Side-chain replacements in a minibinder against MmcQ

The target was the MmcQ protein from Lactobacillaceae.

Target sequence: MITIKRETIFQYVADKYQAEPQYLWQKYPTYAVLRHPSNNKWFALMMTVPAENLGLSGDKQVEVMDIKLDPENIELLQNQKGFLPAYHMNKSHWLSIEIDQVDDEQTYKLLDNSFDLTSD

Starting binder sequence: DDDDDENEELRAMLALLSSENEDAKARLQFFEKLNKEDPSDEVKRTIKELKRRIKALEKMIKETAKKIQ

In silico complex, binder last:
């Protein structure tokens, strides 16, 4: 089943930020980096990850998006459903969003915030 | 702080490239053993491709590591 939410997010960032996903690892064909066109900084990392690798139960693949976030806000969110310690990124500055478990409005607000935090 | 952001990206890149290289090296060992026991042109081609990929990965790893410090 193709997830529409990943593609919807990619369309959003293309329209708003002129950013396109970059696939940088052959072994990890679903790992897509979103970076600023102007300064090349990463503002999101999209991944499809087995649930067990995230400490979750089930034999399913989970769509996670890492975003940058101030440590105080990470503390507030990390105990809420759909938020996980950042997978592969620095856990003090990044947070993983299970994009199927967090409502779209909150997801886009966090994505936009990450873009702003990584702007010059 | 901006330097910390760049290092976070480079460390993630380095870790995932290293994982790819370890996988490629494990696959190379497998196919080298297979070719020793049952040589074929297809297995030899796979070995050549894996060696080329490992060389490229090691170059990227080295370049990424240089940028961290």
């Amino acid at each position: 089943m193709i997830t529409i939410k990943r593609e919807t997010i990619f369309q959003y960032v293309a329209d708003k930020y002129q950013a396109e996903p970059q696939y940088l690892w052959q072994k990890y064909p679903t790992y897509a980096v979103l970076r600023h066109p102007s300064n090349n900084k990463w503002f999101a990392l999209m991944m499809t990850v087995p649930a067990e690798n995230l400490g979750l139960s089930g034999d399913k693949q989970v769509e996670v998006m890492d975003i940058k976030l101030d440590p105080e806000n990470i503390e507030l969110l990390q105990n809420q459903k759909g938020f996980l310690p950042a997978y592969h990124m620095n856990k003090s500055h990044w947070l993983s969003i299970e994009i199927d478990q967090v409502d779209d409005e909150q997801t886009y607000k966090l994505l936009d915030n990450s873009f702003d935090l990584t702007s010059d | 702080d901006d330097d910390d952001d760049e290092n976070e990206e480079l460390r993630a890149m380095l870790a995932l490239l290293s994982s790819e290289n370890e996988d490629a090296k494990a696959r190379l060992q497998f196919f080298e053993k297979l070719n020793k026991e049952d040589p074929s042109d297809e297995v030899k081609r796979t070995i050549k491709e894996l060696k080329r990929r490992i060389k490229a990965l090691e170059k990227m790893i080295k370049e990424t590591a240089k940028k961290i410090q």

All structures and binding effects described here were predicted by computation, and none was measured.

The first design carried A12G and was predicted to bind far more loosely than the starting binder. A12, in the binder's first helix, had rested against the target's W42, and with glycine no reliable bound arrangement emerged. Glycine removes the methyl group and makes a helix more flexible, and either change could have been responsible.

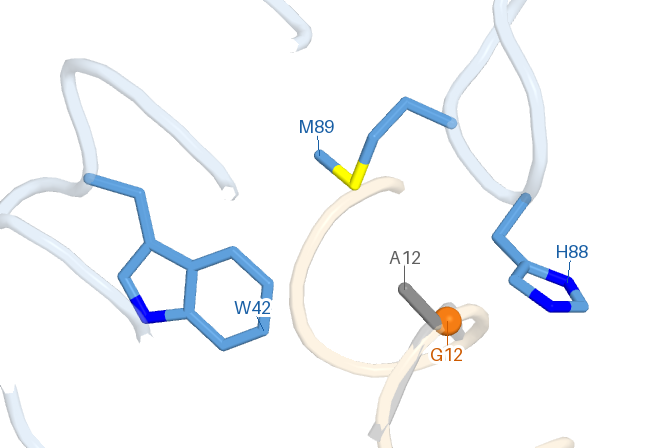
A12G laid onto the earlier design's pose near target W42, H88 and M89, with the old side chain gray, the new one orange and target residues blue. Only one of the repeated predictions is pictured each time, with dashes for its possible hydrogen bonds; a bond that most other predictions lack is treated as absent in the text.

For M13I, predicted binding came out about level with the starting binder, so methionine stayed. M13 lay against target L24 and W25. Isoleucine kept both contacts, reached target W42 and made a backbone hydrogen bond to W25. However, binder S19 lost its hydrogen bond to target K27, and binder E20 no longer leaned on target Q26, so gains and losses may have cancelled.

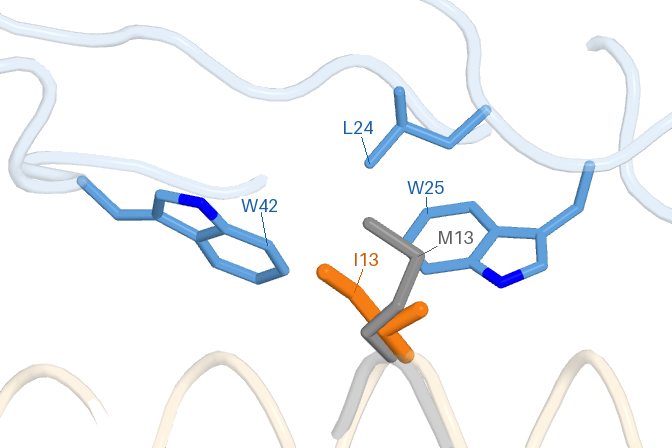
M13I beside target L24, W25 and W42.

When D5V was introduced, predicted binding declined sharply. D5, near the start of the first helix, had formed a salt bridge with target K68, and the valine design could not be placed on the target with confidence. Valine cannot pair with lysine's positive charge, which probably accounted for at least part of the loss.

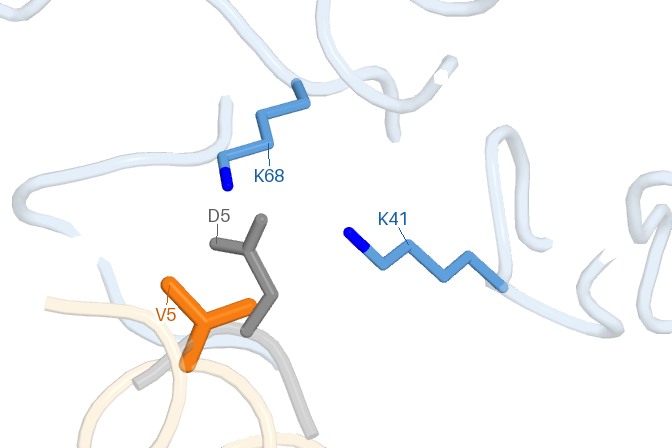
D5V laid onto the earlier design's pose, with target K41 and K68.

The binder bearing E49S was predicted to hold the target better than the starting binder, and it became the best design so far. Position 49 lay in the second helix, where neither glutamate nor serine made lasting contact with the target. The contacts did not explain this gain.

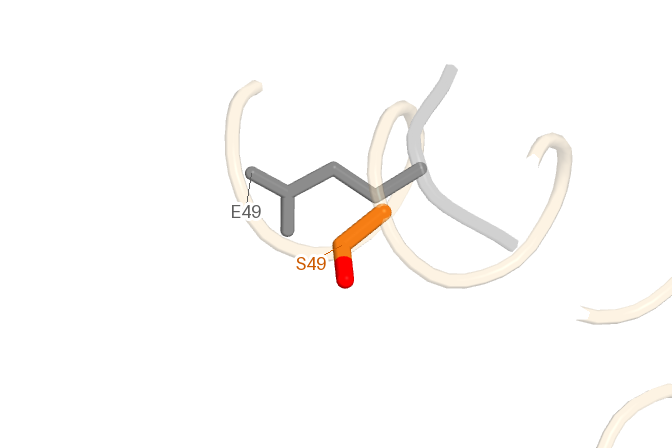
E49S, with no target residue close enough to be drawn.

The effect of adding L17I was favorable for predicted binding, and the replacement was carried forward. L17 had sat against target W25, whereas isoleucine only grazed that ring. Isoleucine is similarly hydrophobic but branches closer to the backbone. That shape may have fitted better, although the lighter contact offered no clear explanation.

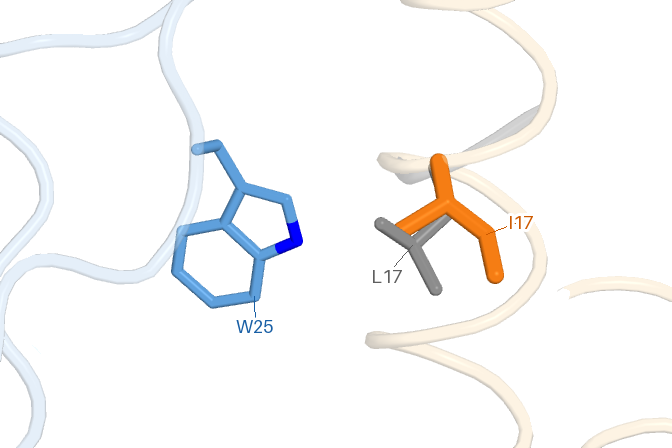
L17I beside target W25.

With E20F, binding was expected to be far weaker than for the best design so far. E20, further along the first helix, had lain against target W25 and K27 and hydrogen-bonded to the backbone of target Q26 and K27. Phenylalanine cannot make those bonds, which may be why no convincing complex was found.

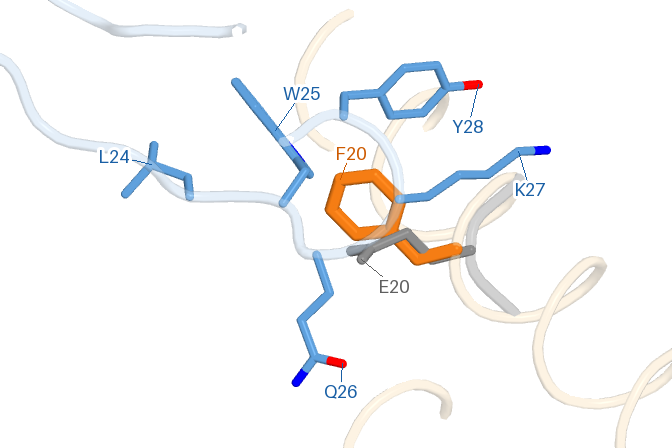
E20F laid onto the earlier design's pose, with target W25, Q26, K27 and Y28.

E20H was likewise predicted to give a much looser binder than the best design so far, and its position on the target was uncertain. Histidine can form hydrogen bonds, but its mostly uncharged ring apparently could not stand in for the flexible glutamate at the backbone of target Q26 and K27.

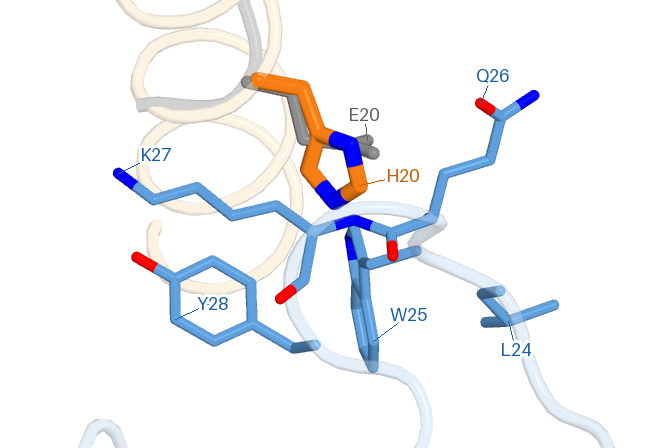
E20H laid onto the earlier design's pose, with target W25, Q26, K27 and Y28.

For E9Q, the computed result was a large loss of binding relative to the best design so far. E9, in the first helix, touched target W42 and hydrogen-bonded to its backbone. Glutamine did both as well, so these contacts did not explain the loss. The missing negative charge may have mattered, since target K41 was nearby.

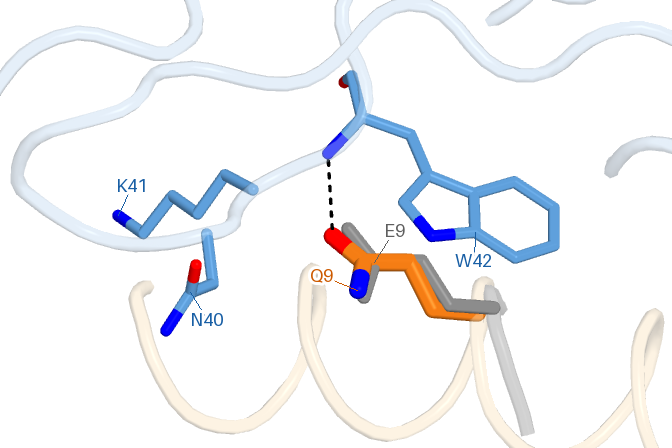
E9Q with target N40, K41 and W42.

When E8D was introduced into the best design so far, predicted binding improved, and the replacement was kept. Aspartate, shorter by one methylene group, preserved this first-helix position's hydrogen bonds to target N90, H93 and W94. It still nestled against N90 but no longer against H93, which binder D4 now met. The shorter side chain may have held the same polar partners with less flexibility to give up.

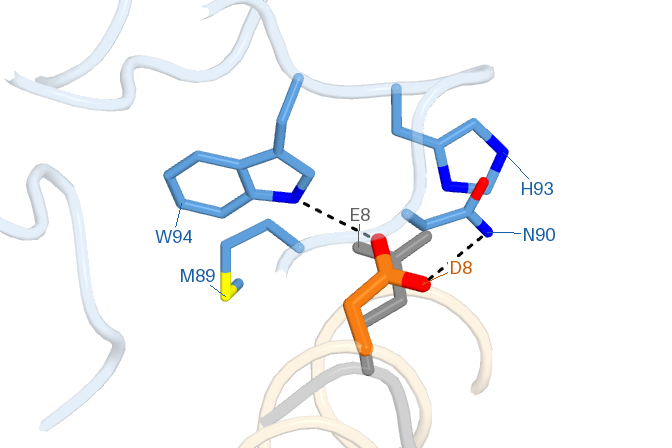
E8D with target M89, N90, H93 and W94.

The binder bearing L16E was predicted to hold the target far less well than the best design so far. L16 had projected from the first helix into a cluster of target rings, W25, Y28, Y31 and H88. With glutamate, the binder sat differently, and E16 lay against target H88, M89 and N90 and formed a salt bridge with target K91. Burying a charge among aromatic rings is costly, which plausibly drove the rearrangement.

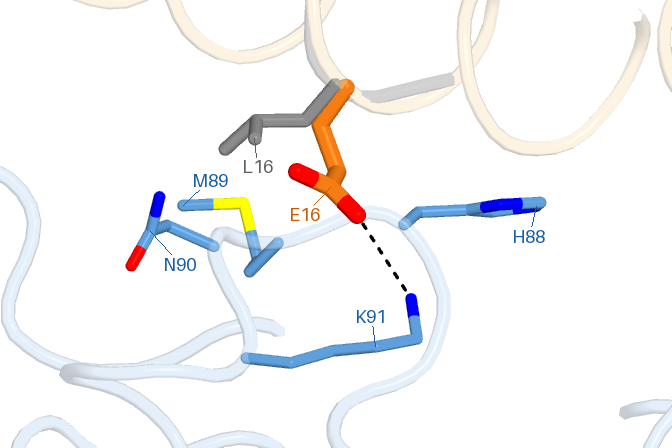
L16E with the old binder laid onto the new pose, near target H88, M89, N90 and K91.

E20F was tried again, now in the binder containing D8, and its effect on predicted binding was strongly detrimental. E20 had contacted target W25 and K27 and bonded to the backbone of target Q26. Once more, phenylalanine left the binder without a dependable placement, consistent with a need for that hydrogen bond in this arrangement.

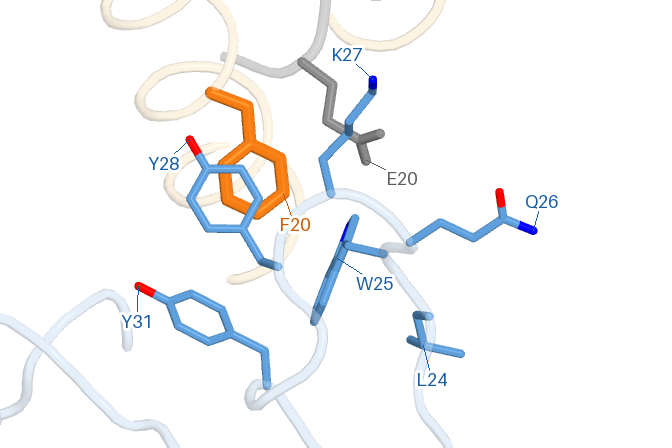
E20F with target W25, Q26, K27, Y28 and Y31.

For E9I, binding was expected to be much weaker than for the best design so far, and no trustworthy complex emerged. Isoleucine offered a hydrophobic surface for target W42, but it lacked both E9's charge and its ability to hydrogen-bond to the W42 backbone. Hydrophobic contact alone was apparently not enough.

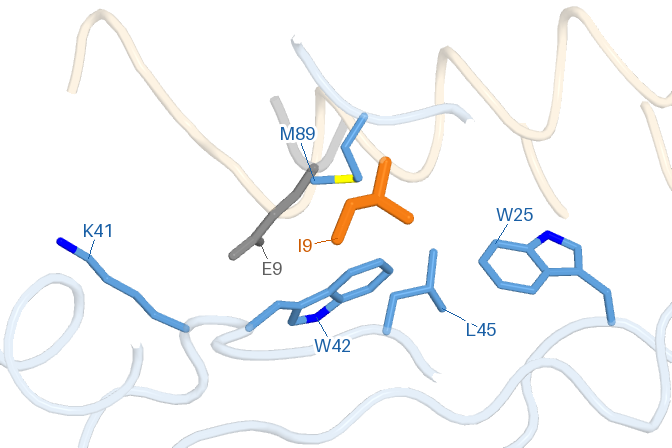
E9I with target W25, K41, W42, L45 and M89.

E9H was predicted to bind more loosely than the best design so far. The binder adopted a different orientation, in which H9 kept no persistent contact with W42 or any other target residue. Glutamine, isoleucine and histidine had now all fallen short of glutamate, suggesting that negative charge mattered here.

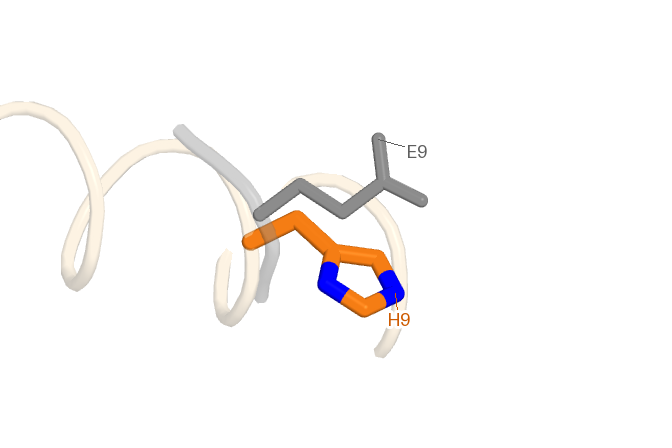
E9H with the old binder laid onto the new pose and no target residue close enough to be drawn.

For A15S/L16I/E20F, the result was a predicted gain in binding over the best design so far, and all three first-helix replacements were carried forward. The binder shifted on the target. Where A15 had made no lasting contact, S15 touched target H88 and hydrogen-bonded to it. I16 kept leucine's contacts with target W25, Y31 and H88, and exchanged Y28 for L45. F20 gave up glutamate's contacts with target Q26 and K27 and settled against target W25, Y28 and Y31.

Elsewhere, binder A12 moved from target W42 to M89, and binder M13 met W42. Binder D4 and D8 lost their contacts with target H93, while binder R53 came close to the similarly charged target K27. Since E20F alone had twice done badly, its companions probably allowed an arrangement that suited the ring, but the gain could not be assigned to any one replacement.

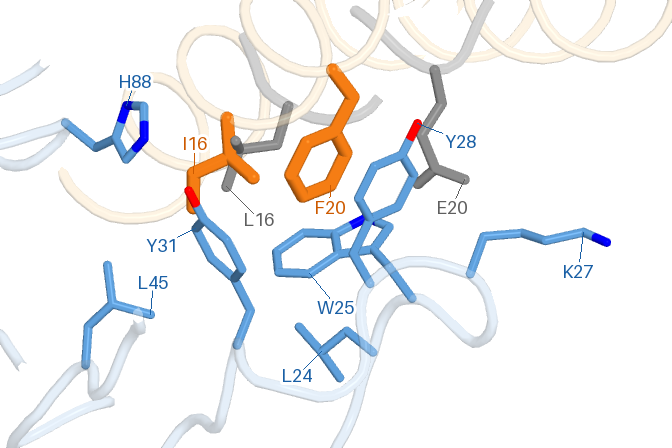
L16I/E20F with target W25, Y28, Y31, L45 and H88.

When D8E/E22K/E37T was introduced, predicted binding held about steady, and the best design so far was retained. E8, like D8, touched target N90 and hydrogen-bonded to target N90 and W94. Binder positions 22 and 37, later in the first helix, had no sustained target contact before or after. Aspartate's earlier advantage may have faded after the shift, or the other replacements may have masked it.

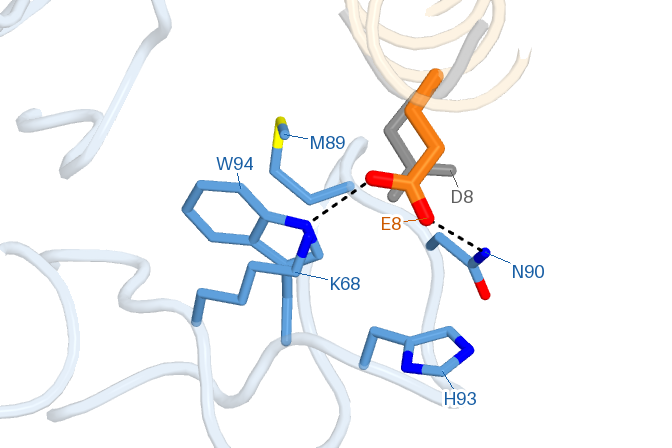
D8E with target K68, N90, H93 and W94.

The binder bearing S15T was predicted to hold the target less well than the best design so far, so serine stayed. S15 had hydrogen-bonded to target H88, whereas threonine scarcely reached it, and neighboring binder I16 lost contact with target L45. The extra methyl group may have disturbed the close fit of both residues.

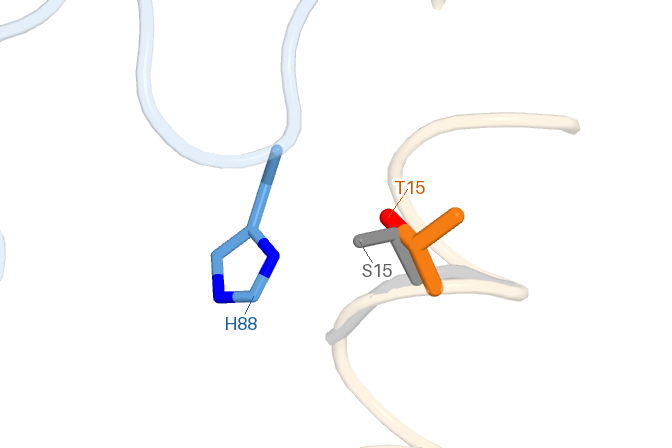
S15T beside target H88.

The best design overall carried E8D/A15S/L16I/L17I/E20F/E49S. It was predicted to bind far better than the starting binder, and its interface was modelled with confidence.

Final binder sequence: DDDDDENDELRAMLSIISSFNEDAKARLQFFEKLNKEDPSDEVKRTIKSLKRRIKALEKMIKETAKKIQ

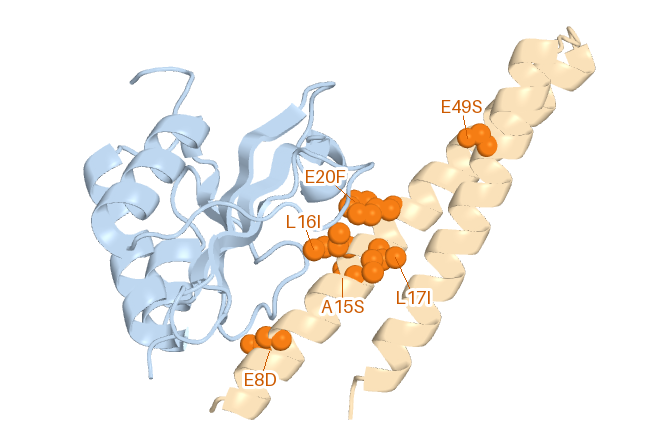
The whole final complex, with the target pale blue, the binder pale orange and side chains that differ from the start as orange spheres.

The predictions favored a binder whose first helix carried the interface, beginning with an acidic stretch. Binder D2 paired with target K41, and D5 with target K41 and K68. Binder D8 hydrogen-bonded to target N90 and W94, as glutamate also could, and binder E9 bonded to the backbone of target W42.

Further along, the predictions favored small side chains at binder A12, against target M89, and at S15, bonded to target H88. Hydrophobic binder residues M13, I16, I17 and F20 together covered target W42, W25, L45, Y28 and Y31. In the binder's second helix, serine was preferred to glutamate at position 49 for no evident reason.

The predictions argued against removing the binder's negative charge at position 5 or 9, and against glycine at 12, threonine at 15 or glutamate at 16. Replacing E20 alone with an aromatic residue was also disfavored, and phenylalanine there was favored only in the company of S15 and I16.